Our starting design is a 72-residue, three-helix minibinder that lays its first and third helices against MazF9, an endoribonuclease from Mycobacterium tuberculosis. Every structure and binding change discussed here is computed, not measured.

The target sequence: MMRRGEIWQVDLDPARGSEANNQRPAVVVSNDRANATATRLGRGVITVVPVTSNIAKVYPFQVLLSATTTGLQVDCKAQAEQIRSIATERLLRPIGRVSAAELAQLDEALKLHLDLWS

The starting binder: QSNKEISRAMRRVGEAFMPLAEDSSAAEFERQYTEARKEAEKLLAEAGPDSPIIKEIARNTLKSLEIAKKNR

In silico complex, binder last:
């Protein structure tokens, strides 16, 4: 079962325009009750934030992920603005897990991007 | 380290970092970078020995700021 904060290789194709595409790492951000339900049904939807190794610029709604703690081969960034619902069949293999600090940053990046601050 | 303390720390550095998301003049970038760096360094200095997550947030923010300046 995938859990919130885990990094998985995912297949994001087909995609349109500026949407994240190809096979790439993504951080699971759906809650674990939802994740468990999707796994139990053998079909379902989870929510992920795609990851890219292109860190030439890191926006406030993006989170730098360290290779040393995450299982990623190089430093990357999570792109909260690319948050996406995917079918569980798109999950290819586990890679690792973000740190507690990285997950806290991602939580706030999502709130910022989605205008959920009060 | 409570979830509330972590969320407040993230708000401080996030608010300081947000202006750097825009394309700006070199002078505006330098002012915004200096303010964001100062806030992250202040957070790092204020974090006590029992606040490892807050310290990591501050350090990761400083790394993100260095990347932004390097690739400006």
């Amino acid at each position: 079962m995938m859990r919130r904060g885990e990094i998985w290789q995912v297949d994001l194709d087909p995609a349109r325009g500026s949407e994240a595409n190809n096979q790439r790492p993504a951080v699971v951000v759906s809650n674990d009750r939802a994740n468990a339900t999707a796994t139990r049904l053998g079909r379902g939807v989870i929510t992920v934030v795609p990851v890219t190794s292109n860190i030439a610029k890191v926006y406030p709604f993006q989170v730098l992920l360290s290779a040393t703690t995450t299982g990623l081969q190089v430093d990357c960034k999570a792109q909260a603005e690319q948050i996406r619902s995917i079918a569980t069949e798109r999950l290819l293999r586990p890679i690792g897990r973000v740190s507690a600090a990285e997950l806290a940053q991602l939580d706030e990046a999502l709130k910022l991007h989605l205008d959920l601050w009060s | 380290q409570s979830n509330k303390e972590i969320s407040r720390a993230m708000r401080r550095v996030g608010e300081a970092f947000m202006p750097l998301a825009e394309d700006s003049s070199a002078a505006e970038f330098e002012r915004q970078y200096t303010e964001a760096r100062k806030e992250a360094e202040k957070l790092l200095a204020e974090a006590g020995p029992d606040s490892p997550i807050i310290k990591e947030i501050a350090r990761n923010t400083l790394k993100s700021l260095e990347i932004a300046k390097k690739n400006r």

On helix 1, the binder's S7 hydrogen bonds to the target's E108, while M10, R11, F17 and M18 cover the target's Q105, W117, P60 and L112 respectively. In the following loop, D23 forms a salt bridge with the target's K57. Helix 3 runs from the target's A100 and A101, past L64, to the loop holding I55 and A56.

How does the G14L variant bind compared with the starting design? It is predicted to bind more tightly. Glycine makes no steady contact, whereas leucine reaches from helix 1 to the target's P60, E108, L112 and W117. It probably fills a largely hydrophobic gap, and it may also steady the helix. G14L becomes the running best.

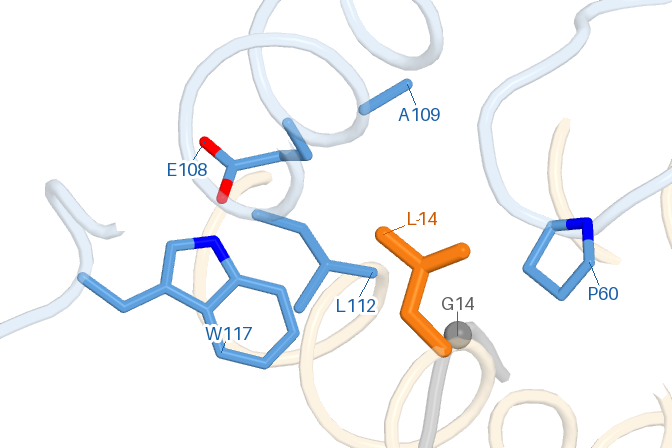
G14L near the target's P60, E108, L112 and W117, with the old side chain gray, the new one orange and target residues blue. Dashes in these pictures mark polar contacts in a single prediction; a bond that most other predictions lack is treated as absent in the text.

Is R11K+I57Y+N71F enhancing, neutral or detrimental? Detrimental to predicted affinity, so we drop it. K11 and Y57 keep their target partners, W117 and Q105, but phenylalanine cannot make N71's hydrogen bond to the target's A56 backbone. The binder shifts, and its N60 loses a backbone bond to the target's L64. Losing these helix 3 anchors may explain the setback.

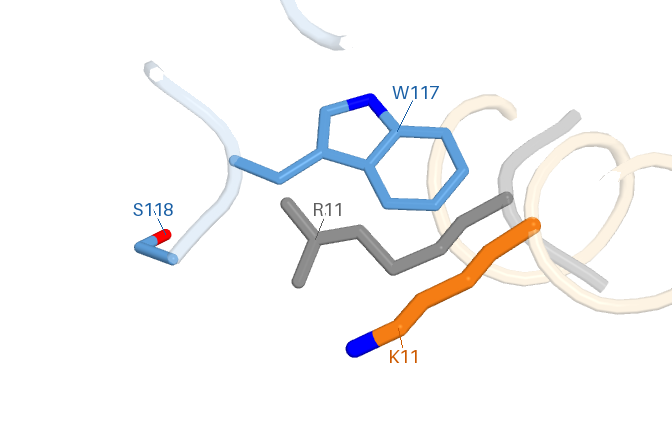
R11K beside the target's W117 and S118.

Does L14F+F17L+M18V hurt binding? No, it is predicted to help, and all three replacements carry forward. F14 keeps the target's P60 and L112 but gives up E108 and W117. L17 adds the target's V58 to P60, and V18 keeps P60 while leaving L112. A larger residue with smaller neighbours may fit helix 1 better, though we cannot credit any one replacement.

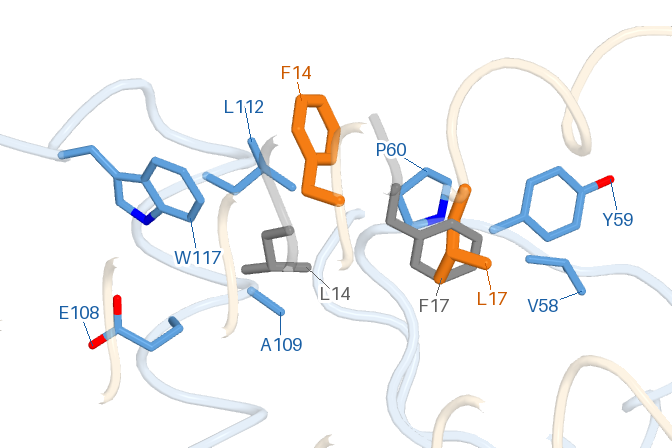
L14F and F17L with the target's V58, P60, L112 and W117.

Is K42E+I53T+K63R an improvement over the running best? No, it is a predicted step backward and is discarded. Position 42, on helix 2, has no steady target contact either way, and R63 preserves lysine's salt bridge to the target's D75. On helix 3, T53 retains the target's A101 but loses A104. That modest loss is an uncertain explanation.

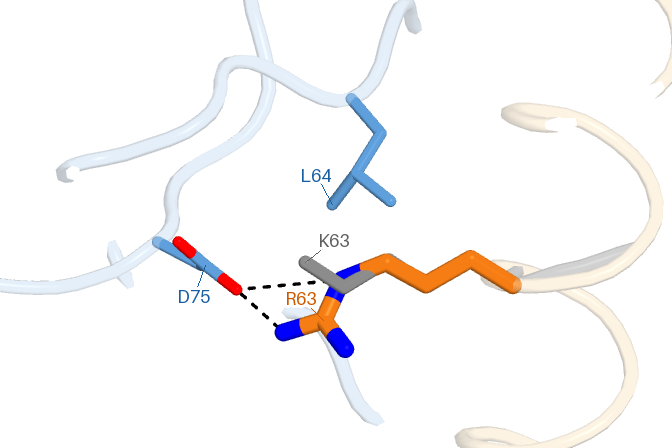
K63R beside the target's L64 and D75.

In which direction does E22L+I67L+A68N push binding? Probably downward in the prediction, so the running best stands. L22 newly reaches the target's K57 and Y59, and N68 hydrogen bonds to the backbone of the target's V58, which alanine only grazed. However, L67 loses the target's I55, and the binder's L17 and L20 leave V58. The losses may outweigh the gains.

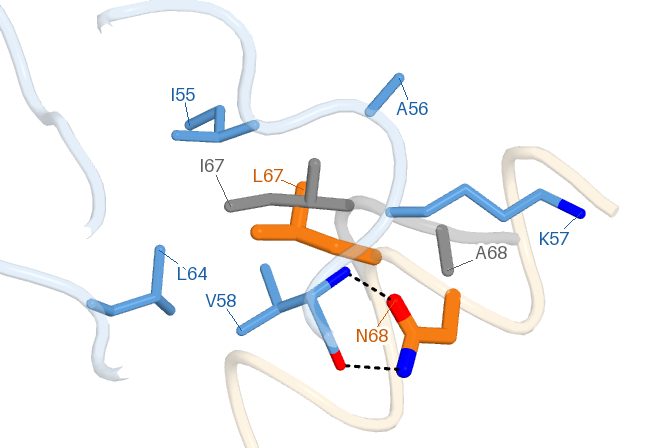
I67L and A68N with the target's I55, V58 and L64.

How does R11L+V18L+I67L bind compared with the running best? Far more weakly, by prediction, and it is set aside. Each leucine keeps its predecessor's target partners, so the direct contacts explain little. Elsewhere, L17 leaves the target's P60 and N60 loses its bond to the target's L64 backbone. Removing a positive charge near the target's acidic E108 may also matter.

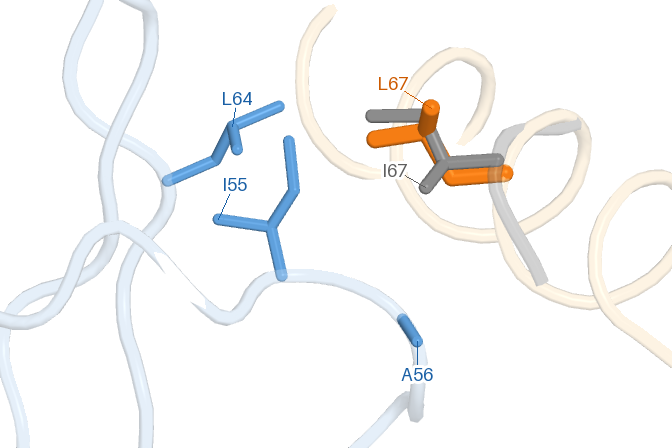
I67L near the target's I55, A56 and L64.

Would you call I53T+S64T+A68N enhancing, neutral or detrimental? About neutral for computed affinity, so nothing is kept. T53 again loses the target's A104, while T64 settles against the target's V58 and N68 bonds to its backbone. At the target's E108, a salt bridge from R11 appears and the hydrogen bond from S7 disappears. These exchanges seem to balance.

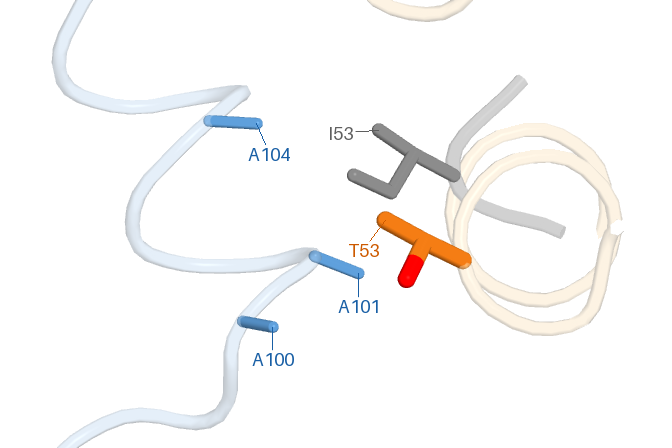
I53T with the target's A100, A101 and A104.

Does M10R+R11W+L17V hurt binding? Yes, predicted binding suffers greatly, and we keep the running best. The old residues touch the target's Q105, E108, W117, V58 and P60, but the variant cannot be placed reliably enough to read new contacts. Changing charge and bulk together may disrupt this face of helix 1.

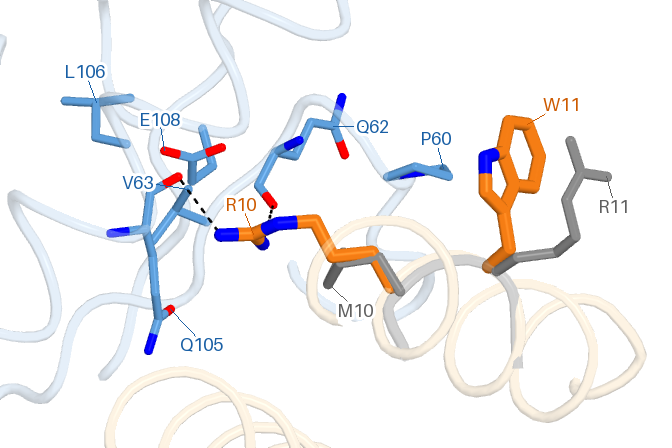
M10R and R11W near the target's P60, Q105 and E108, with the old binder laid onto the new pose.

Does R11K+F14A+A68N improve on the running best? No, its predicted binding is on par, and it is not adopted. K11 trades the target's W117 for a backbone hydrogen bond to S118. A14 touches the target's W117 instead of P60 and L112, and N68 again bonds to the target's V58. New contacts from E15 and V18 to the target's W117 and L112 may offset the missing ring.

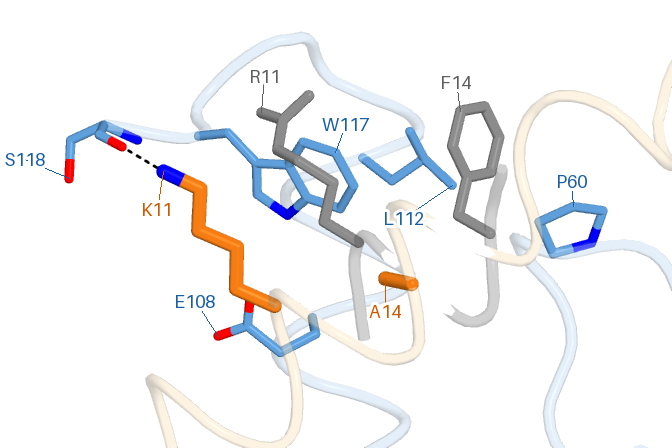
F14A and R11K with the target's P60, L112, W117 and S118.

Which way does S7R+M10A+A68N push binding? Sharply upward in the prediction, giving a new running best. R7 only brushes the target's E108, where serine made a hydrogen bond. A10 rests on the target's A104, leaving methionine's place against Q105 and E108, and the binder's R11 now lies against E108 and forms a salt bridge. N68 bonds to the target's V58 backbone.

Since A68N also appears in earlier trials without a gain, that bond alone is unlikely to explain this one. Perhaps a smaller residue at position 10 lets helix 1 seat better, but this trial cannot separate it from S7R.

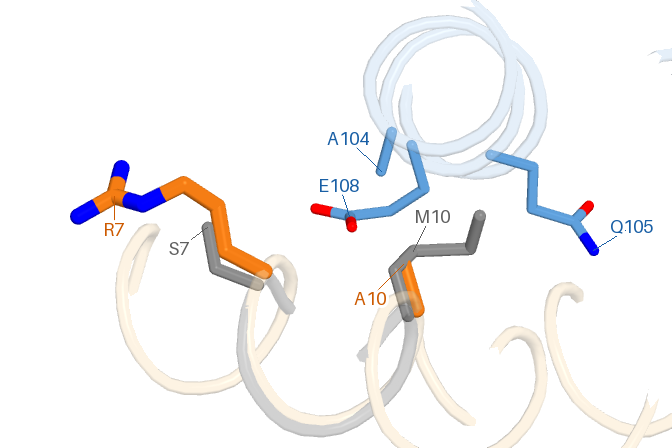
M10A and S7R near the target's A104, Q105 and E108, with the old binder laid onto the new pose.

How does R11Q+L17F+N68A compare with the running best? It is modelled to bind more weakly and is dropped. Q11 still touches the target's E108 but loses the salt bridge, along with W117 and S118. A68 cannot make asparagine's bond to the target's V58, while position 17 keeps the target's P60. The missing polar links are a plausible cause.

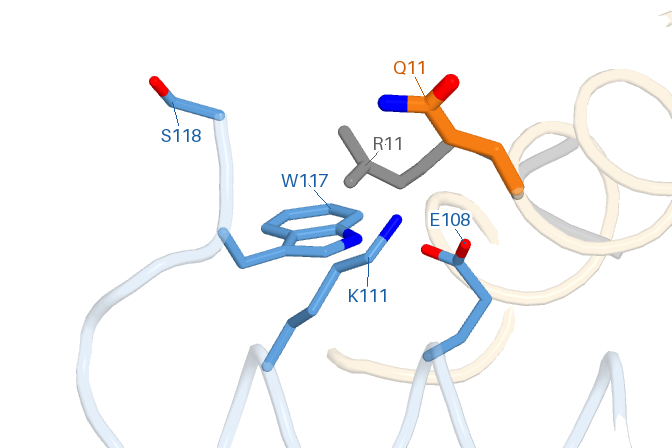
R11Q with the target's E108, K111, W117 and S118.

Is F14L+E22L+S64T enhancing, neutral or detrimental? Enhancing for predicted affinity, and all three are kept. In the current design F14 touches the target's P60, E108, A109, L112 and W117, and leucine retains all but A109. T64 keeps the target's V58 but leaves L64. Where glutamate had no steady contact, L22 lies against the target's K57 and Y59, and the binder's D23 pairs with K57. A better seated loop may contribute.

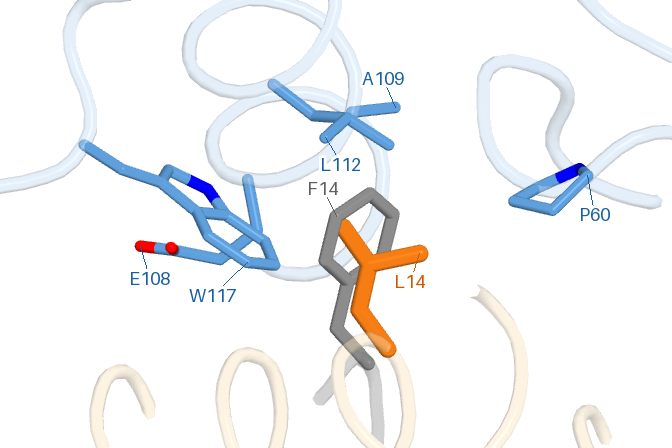
F14L among the target's P60, E108, A109, L112 and W117.

Does A21N+A26P+I67L hurt binding? No, predicted binding is essentially unchanged, and the running best stays. Positions 21 and 26 have no steady target contact before or after. L67 keeps the target's L64 and loses I55, apparently at little cost here.

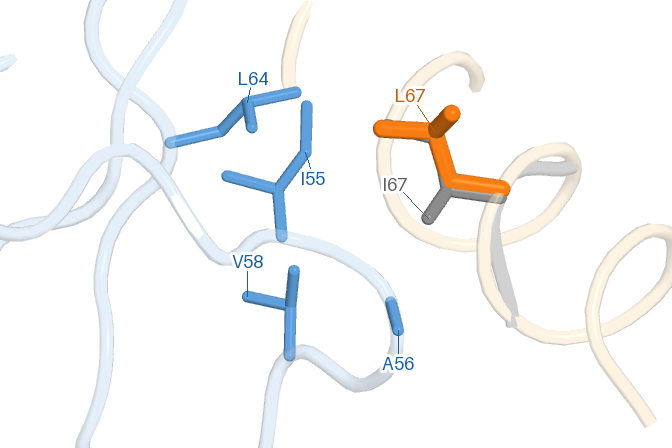
I67L with the target's I55, V58 and L64.

Is R11K+K42E+K69R an improvement? No, it is computed to be on par and is not kept. Positions 42 and 69 stay off the interface. K11 still lies against the target's E108 and W117, losing both the salt bridge and the close approach to the target's positive K111. Lost attraction and relieved repulsion may cancel.

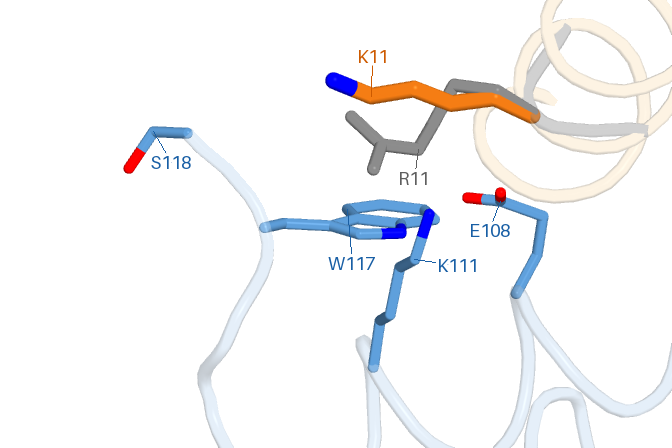
R11K near the target's E108, K111 and W117.

In which direction does A10S+D23R+E56H push binding? Predicted binding stays about where it is, as does the running best. S10 touches the target's E108 instead of A104 and Q105. R23 forfeits the salt bridge to the target's K57, and H56 loses a hydrogen bond to the target's S99 but removes a negative charge near E102. That relief, with renewed contact at the target's P60, may compensate.

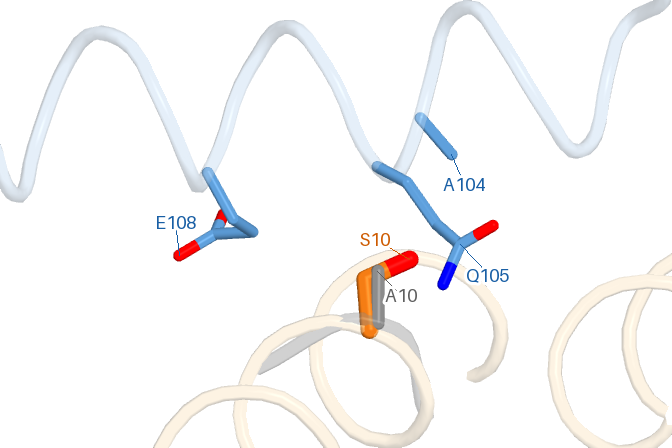
A10S beside the target's A104, Q105 and E108.

How does A10M+R11I+V18M bind relative to the running best? Much more weakly in the prediction, so it is discarded. M10 adds the target's E108 and M18 adds the target's W117, yet I11 loses E108 altogether. The binder's R7 takes over that salt bridge, while L14 leaves the target's L112 and L22 leaves the target's K57 and Y59. Extra bulk and the loss of R11 may unsettle helix 1.

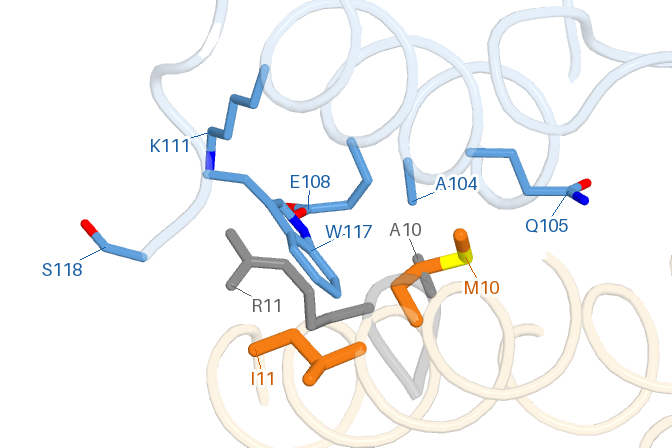
A10M and R11I with the target's A104, Q105, E108 and W117.

How would you classify R11I+L17Y+E56R: enhancing, neutral or detrimental? Strongly detrimental to modelled affinity, and it is dropped. The binder sits differently, with I11 holding neither the target's E108 nor W117. R56 leaves the target's S99 and A101 to pair with E108. Y17 engages the target's V58, Y59 and P60, where leucine only grazed P60, but these gains apparently cannot replace the former arrangement.

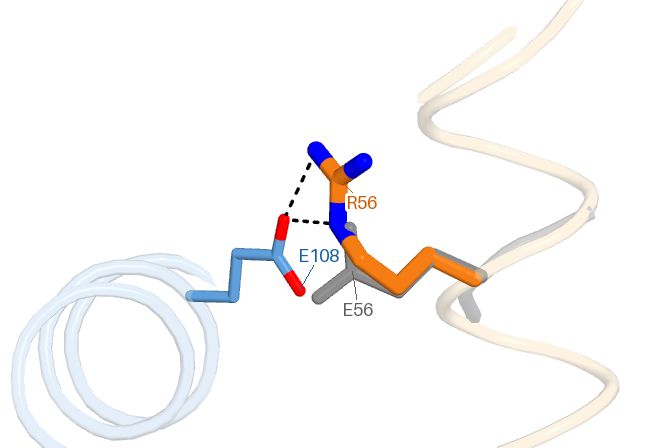
E56R and the target's E108, with the old binder laid onto the new pose.

Does R37K+I53V+I67L hurt binding? No, computed binding is about the same, and nothing carries forward. Position 37 remains off the interface, and V53 covers the target's A100 and A101 as isoleucine does. L67 this time keeps the target's I55 and loses L64. Both ends of helix 3 seem to tolerate conservative hydrophobic replacements here.

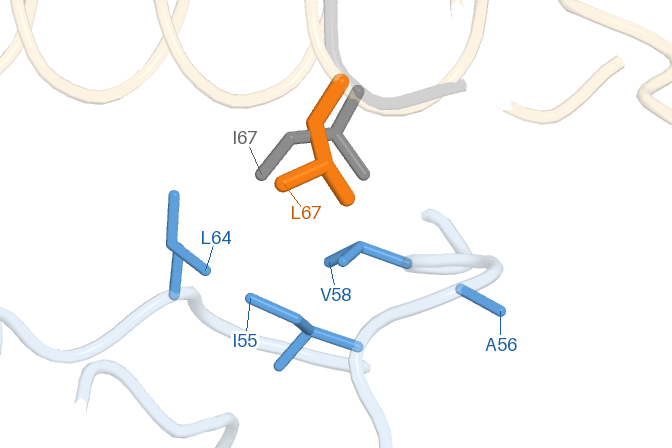
I67L beside the target's I55, A56, V58 and L64.

Is K63R an improvement over the running best? No, predicted binding is on par, so lysine stays. Both side chains lie against the target's L64 and form a salt bridge with its D75, which suggests that either long, positive residue serves. It also makes K63R a less likely cause of the earlier setback with K42E+I53T+K63R.

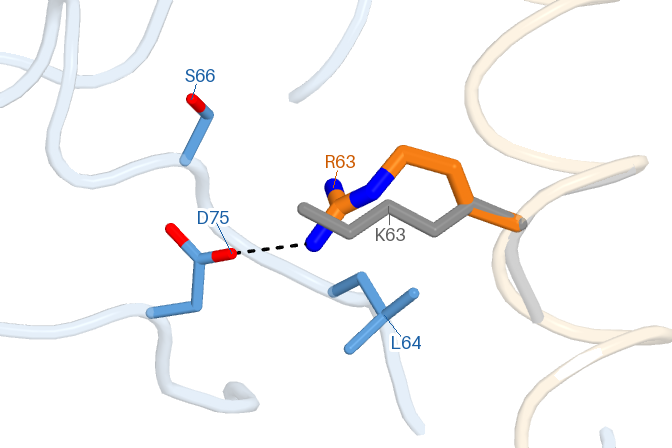
K63R with the target's L64, S66 and D75.

The overall best design carries S7R+M10A+G14L+F17L+M18V+E22L+S64T+A68N. It is predicted to bind far better than the start, with a confidently modelled interface.

Its sequence: QSNKEIRRAARRVLEALVPLALDSSAAEFERQYTEARKEAEKLLAEAGPDSPIIKEIARNTLKTLEINKKNR

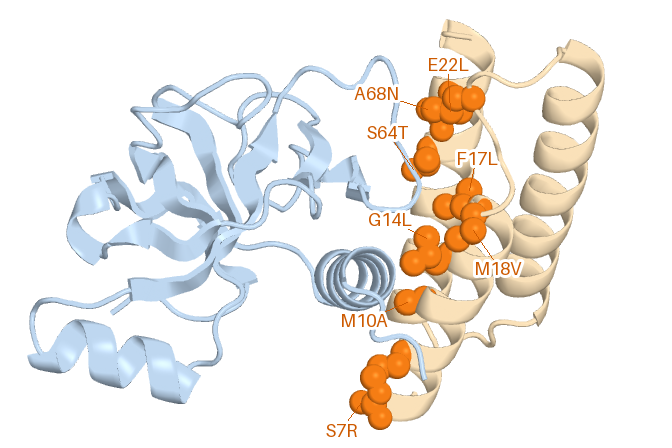
The whole final complex, with the target pale blue, the binder pale orange and side chains that differ from the start as orange spheres.

So what does this target want from a binder? On helix 1, the predictions favor leucine or phenylalanine at position 14, facing the target's P60, L112 and W117. Leucine in place of glycine is the only gain traced to a single replacement, although alanine is tolerated in one combination. They also favor a small residue at 10 and a long, positive one at 11, beside the target's E108 and W117. The best design has moderate hydrophobic residues at 17 and 18, and a loop leucine at 22 against the target's K57 and Y59.

On helix 3, the predictions favor asparagines at 60, 68 and 71 that hydrogen bond to the target's backbone at L64, V58 and A56. Around them sit a positive residue at 63 for the target's D75 and aliphatic residues at 53 and 67.

Above all, the predictions argue against a hydrophobic residue at 11: every such variant fares far worse, though always alongside other replacements. They also caution against restoring bulk at 10 or giving up several backbone hydrogen bonds together, even when new contacts appear elsewhere.